A nanobody against a hydrophobin from Puccinia coronata f. sp. avenae

The starting design is a nanobody that meets this hydrophobin with all three CDR loops and its amino terminus. Every structure and binding outcome described here is a computational prediction, not a measurement.

Target sequence: MQSSSFIALVALLLIQSQVAYSTFLCNDQSKIKSTVGYCMRKINTSDYIYKELRVWKKLGVEMIVMEANKAAPDLSGYTCPDTFLIVNRPVERRVCCQLPKSRATDGILMGYTETQIFQNCYARGT

Starting design: EVQLQESGGGLVQAGGSLRLSCAASGSLFSIMDIGWYRQAPGKQREVVAVIGSGGRTVYVDSVKGRFTISRDNAKNTVYLQMNSLKPEDTAVYYCNVLFFSWEGGLEWGKGTLVTVSS

Predicted starting complex, target first:
């Protein structure tokens, strides 16, 4: 009887924890160069209808990466909202990275290997 | 920010050769995937050749066997060796980081003009 209420409470707390982490900081002092927030997901076979993404496959790209939105113009936080789509698929991970930055920011996607992400990024700000 | 500068274009007769250079600034060159693109008058810009940070290369079919893309990480430079040039290769050539975008996208350099006379 009481275990159903406990399970519901735990599920609610987990949901609230994920909402609280939708905004993130890139201020880890041990990773001072990884200051920019990104939203990313794994590349998917459905992406290969696009020529550009087939090129990424041939280069060994495994992750599609987009710069995260600033939480507000004057704040240092980043967001990857639930409605955020990368080539029609939801964001899977939030990271702070030191990656090449090009001029023009609207909707630009870059591709990286998992090794490059591991070497240049960290998950969530702590 | 990444800054890229194209050079090496010129006028050449059909069958001739040119080598384009793409010099990059900044410390992150080693993880950049770089593409050469071209735009003929009245046409959309198209990718020509790409070199990944790991050295893998990809070419469009129309240039395979004639063009070779390479990189020199010590000089932060990507090259496009263009052999057996055809009048159809006439375009402004641009280099940029490889990207995907629904709209507009990245800022482009001035490019380098390649003119192939028949």
């Amino acid at each position: 009887m009481q275990s159903s209420s406990f399970i519901a409470l735990v599920a609610l707390l987990l949901i609230q924890s994920q909402v609280a982490y939708s905004t993130f900081l890139c201020n880890d002092q041990s990773k001072i160069k990884s200051t920019v927030g990104y939203c990313m997901r794994k590349i998917n076979t459905s992406d290969y209808i696009y020529k550009e993404l087939r090129v990424w496959k041939k280069l060994g790209v495994e992750m599609i990466v987009m710069e995260a939105n600033k939480a507000a113009p004057d704040l240092s936080g980043y967001t990857c909202p639930d409605t955020f789509l990368i080539v029609n698929r939801p964001v899977e991970r939030r990271v702070c990275c030191q990656l090449p930055k090009s001029r023009a920011t609207d909707g630009i996607l870059m591709g990286y290997t998992e090794t490059q992400i591991f070497q240049n990024c960290y998950a969530r700000g702590t | 920010e990444v800054q890229l500068q194209e050079s090496g274009g010129g006028l050449v007769q059909a069958g001739g050769s040119l080598r384009l250079s793409c010099a990059a600034s900044g410390s992150l060159f080693s993880i950049m995937d770089i593409g050469w693109y071209r735009q003929a008058p009245g046409k959309q810009r198209e990718v020509v050749a790409v070199i990944g940070s790991g050295g893998r290369t990809v070419y469009v079919d129309s240039v395979k066997g004639r063009f070779t893309i390479s990189r020199d990480n010590a000089k932060n430079t990507v090259y496009l060796q263009m052999n057996s040039l055809k009048p159809e290769d006439t375009a402004v050539y641009y280099c940029n980081v490889l990207f995907f975008s629904w709209e507009g996208g990245l800022e482009w350099g001035k490019g380098t003009l390649v003119t192939v006379s028949s």

Numbering is sequential along each chain and follows no antibody scheme. The binder's CDR1 gathers around target Pro100, while CDR2 lies against helical target residues Val55, Lys58 and Leu59. CDR3 reaches target Trp56 and runs alongside the target stretch from Ser102 to Met110. Each trial alters the incumbent, the best design so far.

1. With I31T/G52S, does the binder become less sticky toward the target? Result: Yes, it is predicted to be far less sticky. Binder Ile31 rests on target Pro100, and binder Gly52 grazes target Leu59. The variant cannot be placed reliably, so a poor match between new hydroxyl groups and these nonpolar partners is only an inference.

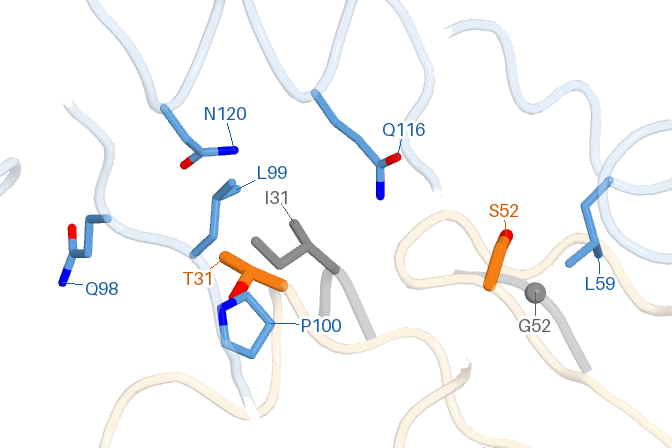
I31T/G52S near target Leu59, Pro100 and Gln116, with old side chains gray, new ones orange and target residues blue. Throughout, dashed lines are the polar contacts of just the one model drawn; the discussion ignores those that don't recur across predictions.

2. Does V50F/F100N weaken or strengthen the binder's grip? Result: It greatly weakens the predicted grip. Binder Val50 touches target Val55 and Leu59, while binder Phe100 nestles among target Tyr50, Glu52, Leu53, Trp56, Val87 and Leu109. No dependable pose emerges. Polar asparagine may fill that largely hydrophobic pocket badly, or the new ring may crowd the helix.

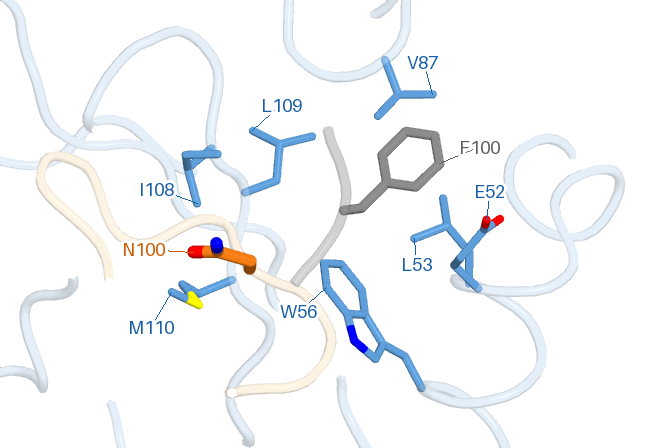
F100N overlaid on the earlier pose, among target Leu53, Trp56, Val87 and Leu109.

3. What does D33E/G52Q do to binding? Result: It sharply weakens modelled binding. Binder Asp33 and Gly52 both border target Leu59. The variant's placement is uncertain, but both substitutions add bulk where there may be little room.

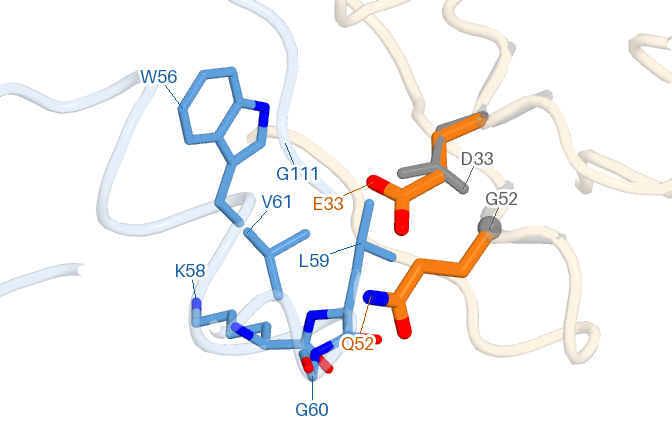
D33E/G52Q overlaid on the earlier pose, near target Trp56, Leu59 and Gly111.

4. What's the likely effect of I31L/W102R? Result: A predicted gain in binding, and this variant becomes the incumbent. Binder Leu31 keeps target Pro100 and adds Leu99, Gln116 and Asn120, perhaps because leucine branches farther from the backbone. Binder position 102 trades packing against target Tyr50 and Val87 for a hydrogen bond to Asn88. Binder Arg56 also gains a hydrogen bond to the backbone of target Lys58. Neither substitution can be credited alone.

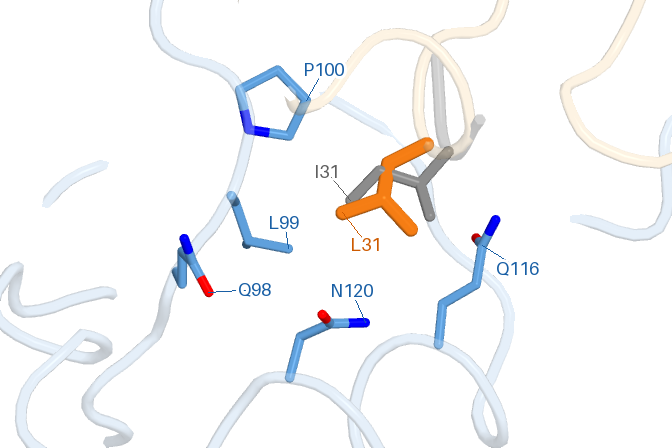
I31L beside target Leu99, Pro100, Gln116 and Asn120.

5. Does G104V/G105S make the binder less sticky? Result: Yes, less sticky in the prediction. In CDR3, Val104 now leans on target Ile108, but Ser105 loses the hydrogen bonds that glycine's backbone makes with target Thr105. Binder Phe99 also leaves target Met110, and binder Arg102 releases target Asn88. The glycines may permit a loop shape that these side chains resist.

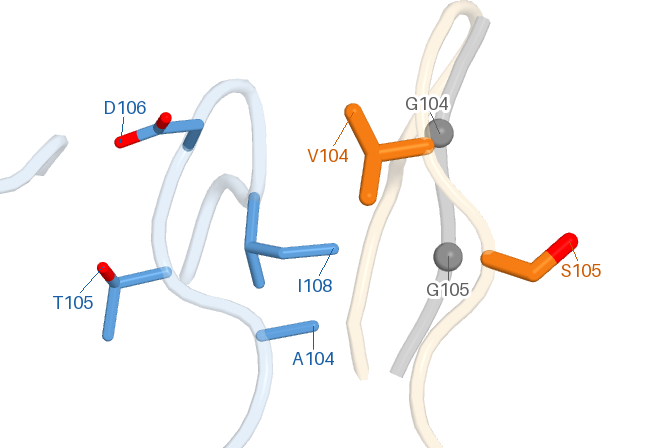
G104V/G105S beside target Thr105 and Ile108.

6. Does L31Y/E107Y loosen or tighten the grip? Result: It loosens the computed grip. Binder Tyr31 hydrogen-bonds to target Asn120 but gives up Leu99 and Gln116. Binder Tyr107 keeps the backbone bond to target Arg103 and adds Ala104, though it lacks a charge to complement the arginine. Elsewhere, binder Val2 and Arg102 lose target Pro100 and Asn88, respectively. The losses plausibly outweigh the additions.

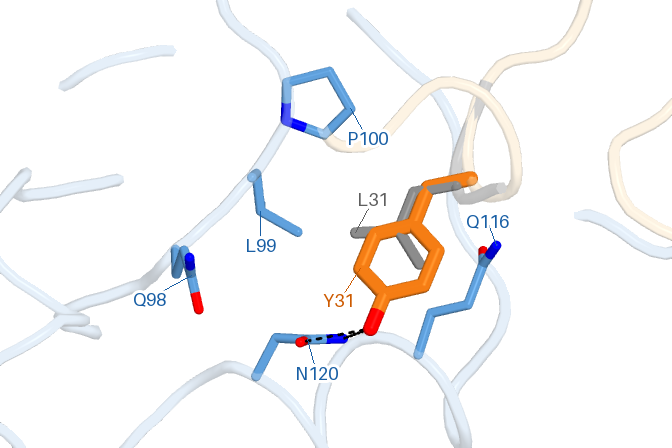
L31Y beside target Pro100, Gln116 and Asn120.

7. What does L28Y/G52E do to binding? Result: It severely weakens predicted binding. Binder Leu28 lies against target Gln98, Leu99 and Pro100, and binder Gly52 skims target Leu59. Without a trustworthy pose, we can only suspect an oversized ring at the first site or an unwelcome charge at the second.

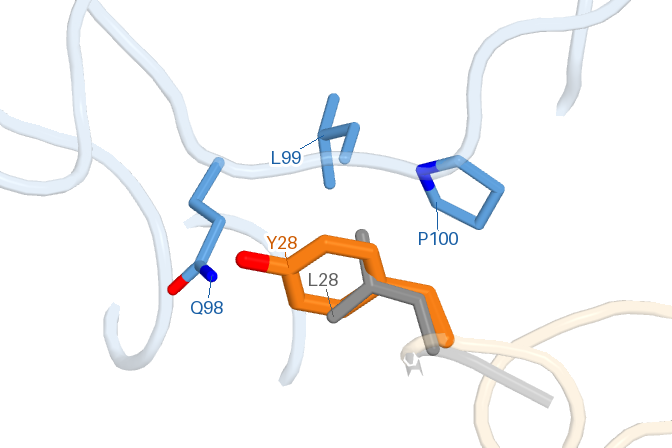
L28Y overlaid on the earlier pose, beside target Gln98, Leu99 and Pro100.

8. What's the likely effect of L31I/F100A? Result: A large predicted loss, with no settled pose. Binder position 31 returns to its starting isoleucine, while alanine strips the ring from binder Phe100. Since the starting design docks with Ile31, the likelier cause is the space left beside target Leu53 and Trp56.

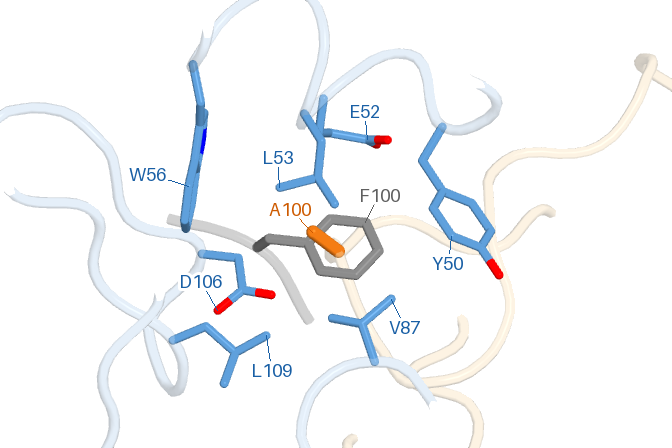
F100A among target Tyr50, Leu53, Trp56 and Leu109.

9. With R56Y/L106W, is the binder less sticky? Result: Yes, it is expected to be much less sticky. Binder Arg56 hydrogen-bonds to the backbone of target Lys58 and touches Leu59, while binder Leu106 fits among target Ser102, Ala104, Ile108 and Met110. Broad rings may fit these sites poorly, but no reliable complex is available to show it.

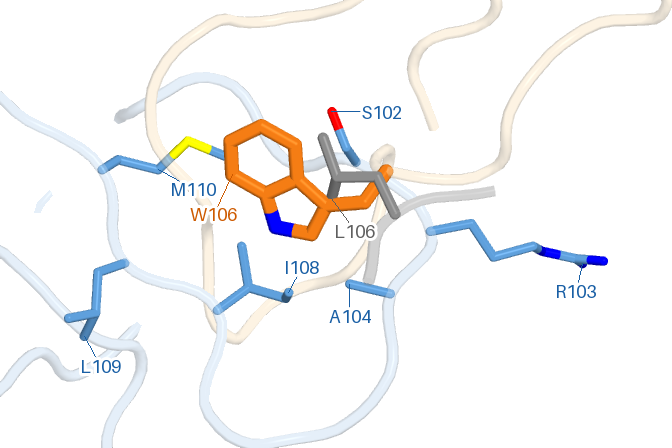
L106W overlaid on the earlier pose, near target Ser102, Ala104, Ile108 and Met110.

10. Does R56A/F100K weaken or strengthen the grip? Result: It greatly weakens the modelled grip and leaves the pose unresolved. Alanine at binder position 56 cannot supply arginine's hydrogen bond to target Lys58. Binder Lys100 would bring a charge between target Leu53 and Trp56, where shedding its water is probably costly.

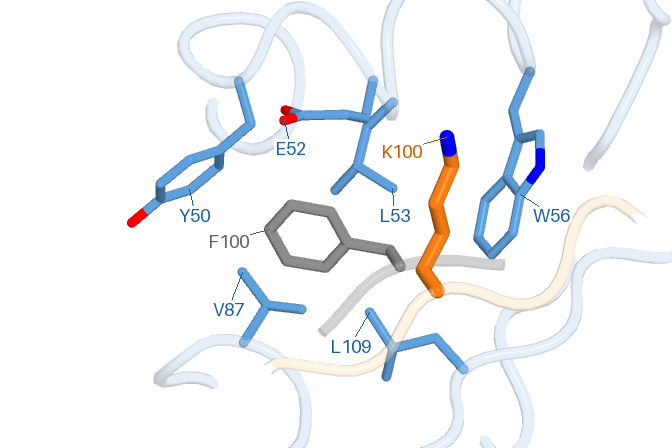
F100K among target Glu52, Leu53, Trp56 and Leu109.

11. What does F100E/R102K do to binding? Result: It weakens predicted binding by a wide margin, and no convincing pose appears. A negative charge at binder position 100 seems no better suited to the hydrophobic pocket than a positive one. Binder Lys102 retains arginine's charge but might miss its bond to target Asn88.

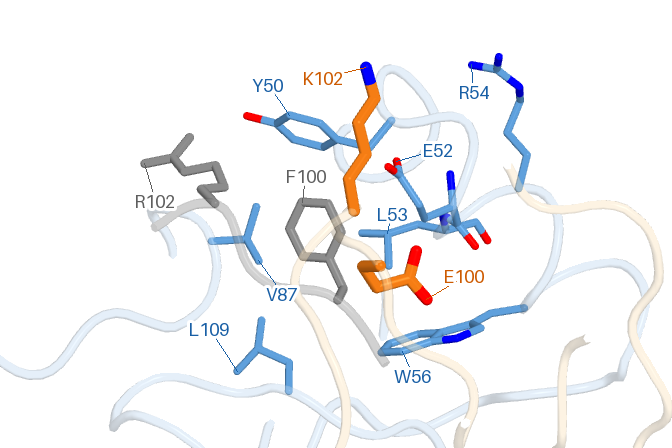
F100E/R102K overlaid on the earlier pose, near target Tyr50, Glu52, Trp56 and Val87.

12. What's the likely effect of L28N/V97Y? Result: A loss in computed binding. Binder Asn28 keeps target Pro100 but drops Gln98 and Leu99, while binder Tyr97 keeps target Met110 and adds Ser102. The hydrogen bonds from binder Arg56 and Arg102 also disappear. Tyrosine's extra reach apparently fails to repay these losses.

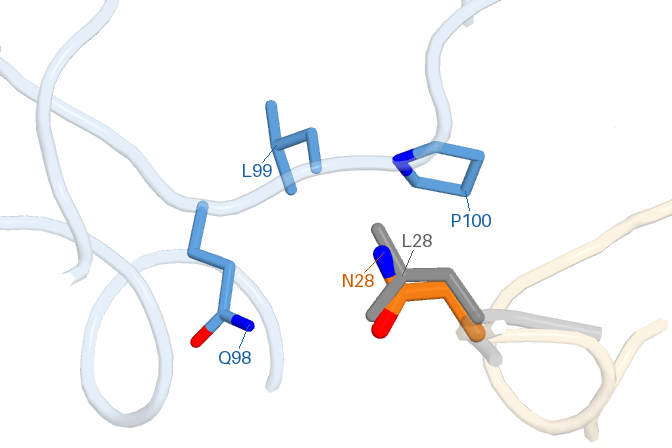
L28N beside target Gln98, Leu99 and Pro100.

13. Does L31F/G52P leave the binder less sticky? Result: Yes, far less sticky as modelled. Phenylalanine may be too broad for binder Leu31's place beside target Pro100 and Gln116, and proline may distort CDR2 near target Leu59. The placement is too uncertain to separate these explanations.

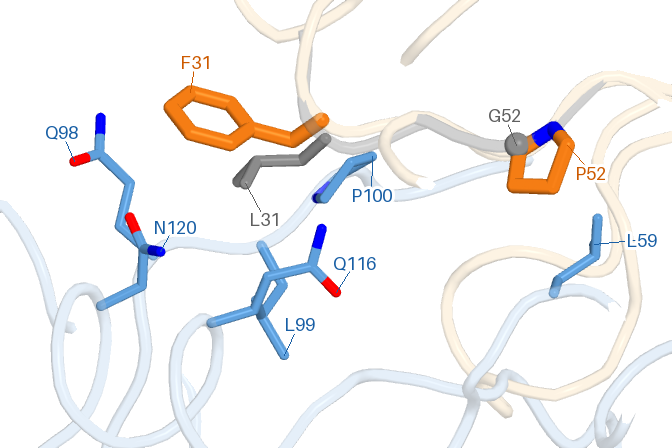
L31F/G52P overlaid on the earlier pose, near target Leu59, Pro100 and Gln116.

14. Does G52T/G105Y loosen or tighten the grip? Result: It loosens the predicted grip drastically. Binder Tyr105 preserves the backbone bonds to target Thr105. Binder Thr52 now presses on target Leu59, but binder Leu31, Asp33 and Val50 lose target Gln116, Leu59 and Val55, respectively. This suggests that a side chain at binder position 52 pushes the surrounding surfaces apart.

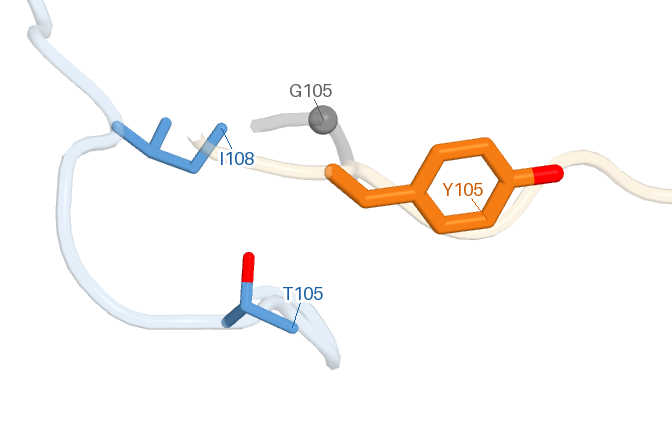
G105Y beside target Thr105 and Ile108.

15. What does D33N/S101T do to binding? Result: It strengthens predicted binding, and both substitutions join the incumbent. Binder position 33 exchanges contact with target Leu59 for a hydrogen bond to the backbone of Gly111; asparagine's neutral amide can donate such a bond, unlike aspartate. Binder Thr101, with its added methyl, settles against target Ile108, which serine only brushes. Together these changes seem to outweigh binder Leu31 losing target Asn120 and binder Phe99 losing target Met110.

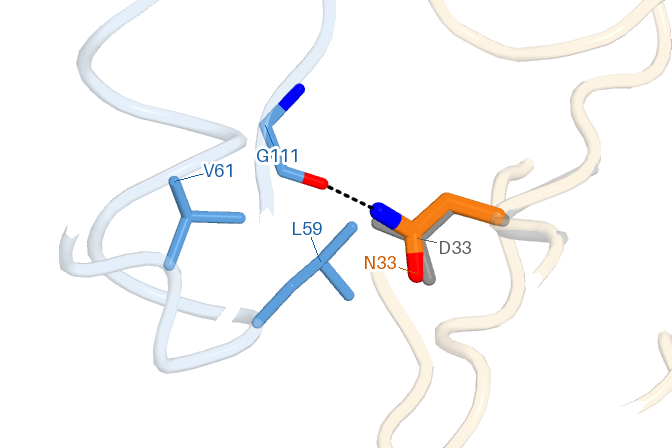
D33N near target Leu59, Val61 and Gly111.

16. What's the likely effect of L31P/F99L? Result: A large loss in predicted binding. Local contacts explain little: binder Pro31 keeps target Pro100 and swaps packing on Gln116 for a backbone hydrogen bond, while binder Leu99 keeps target Ile108 and adds Met110. However, binder Gly105 and Glu107 each lose a backbone bond, to target Thr105 and Arg103 respectively, suggesting that CDR3 shifts.

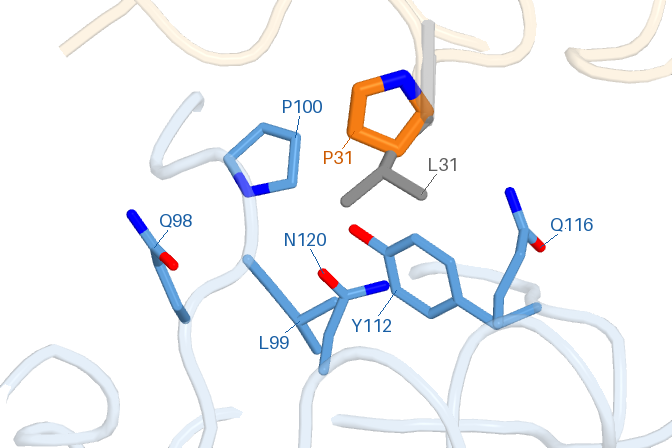
L31P near target Pro100, Tyr112 and Gln116.

17. With F100L/E103H, does the binder become less sticky? Result: No, it is predicted to be about equally sticky, so the incumbent stays. Binder Leu100 gives up target Tyr50 and Val87 but keeps Glu52, Leu53, Trp56 and Leu109, including the backbone bond to Leu109. Binder His103 touches and hydrogen-bonds to target Asp106, whereas glutamate only grazes Thr105. Leucine may fill the pocket adequately, or histidine may offset a loss.

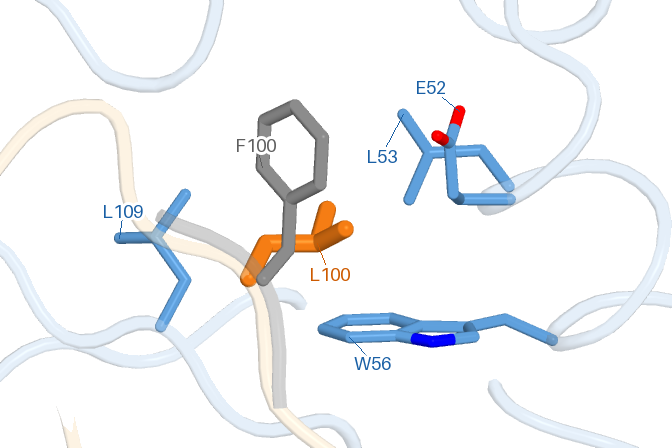
F100L among target Glu52, Leu53, Trp56 and Leu109, with the old binder overlaid on the new pose.

The best design overall comes from trial 15. It carries I31L/D33N/S101T/W102R and is predicted to bind better than the starting design.

Final design: EVQLQESGGGLVQAGGSLRLSCAASGSLFSLMNIGWYRQAPGKQREVVAVIGSGGRTVYVDSVKGRFTISRDNAKNTVYLQMNSLKPEDTAVYYCNVLFFTREGGLEWGKGTLVTVSS

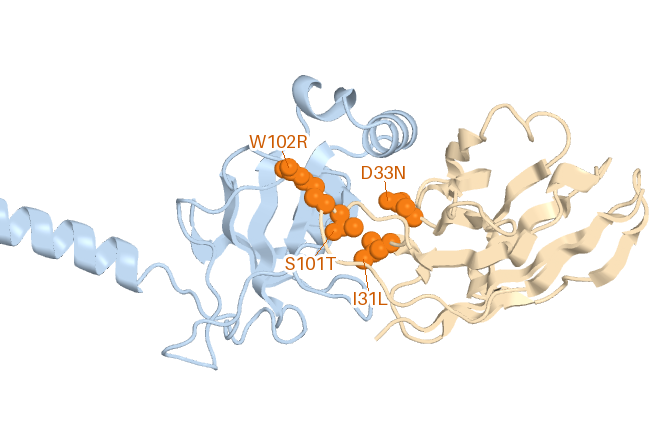
The whole final complex, with the target pale blue, the binder pale orange and side chains that differ from the start as orange spheres.

What, then, does this target want? Because substitutions come in pairs, each positional preference is an inference. The predictions favor a sizable hydrophobic side chain at binder position 100, phenylalanine or perhaps leucine, against target Leu53, Trp56 and Leu109. They also favor leucines at binder positions 28 and 31 around target Pro100, and at binder position 106 beside target Ile108 and Met110. Binder Val50 and Val58 cover the helix at target Val55 and Leu59.

Around this packing, the favored design places a neutral amide at binder position 33 toward target Gly111 and threonine at binder position 101 against target Ile108. Backbone bonds from binder Gly105 and Glu107 fasten CDR3 to target Thr105 and Arg103, and the glutamate adds a salt bridge. Binder Arg102 is retained, although its bond to target Asn88 is absent from the final interface.

The predictions argue against tiny, polar or charged residues at binder position 100, rings at position 31, and changes that break CDR3's backbone bonds without compensation. They also favor keeping binder Gly52 beside target Leu59, since every variant that replaces it is predicted to bind far worse.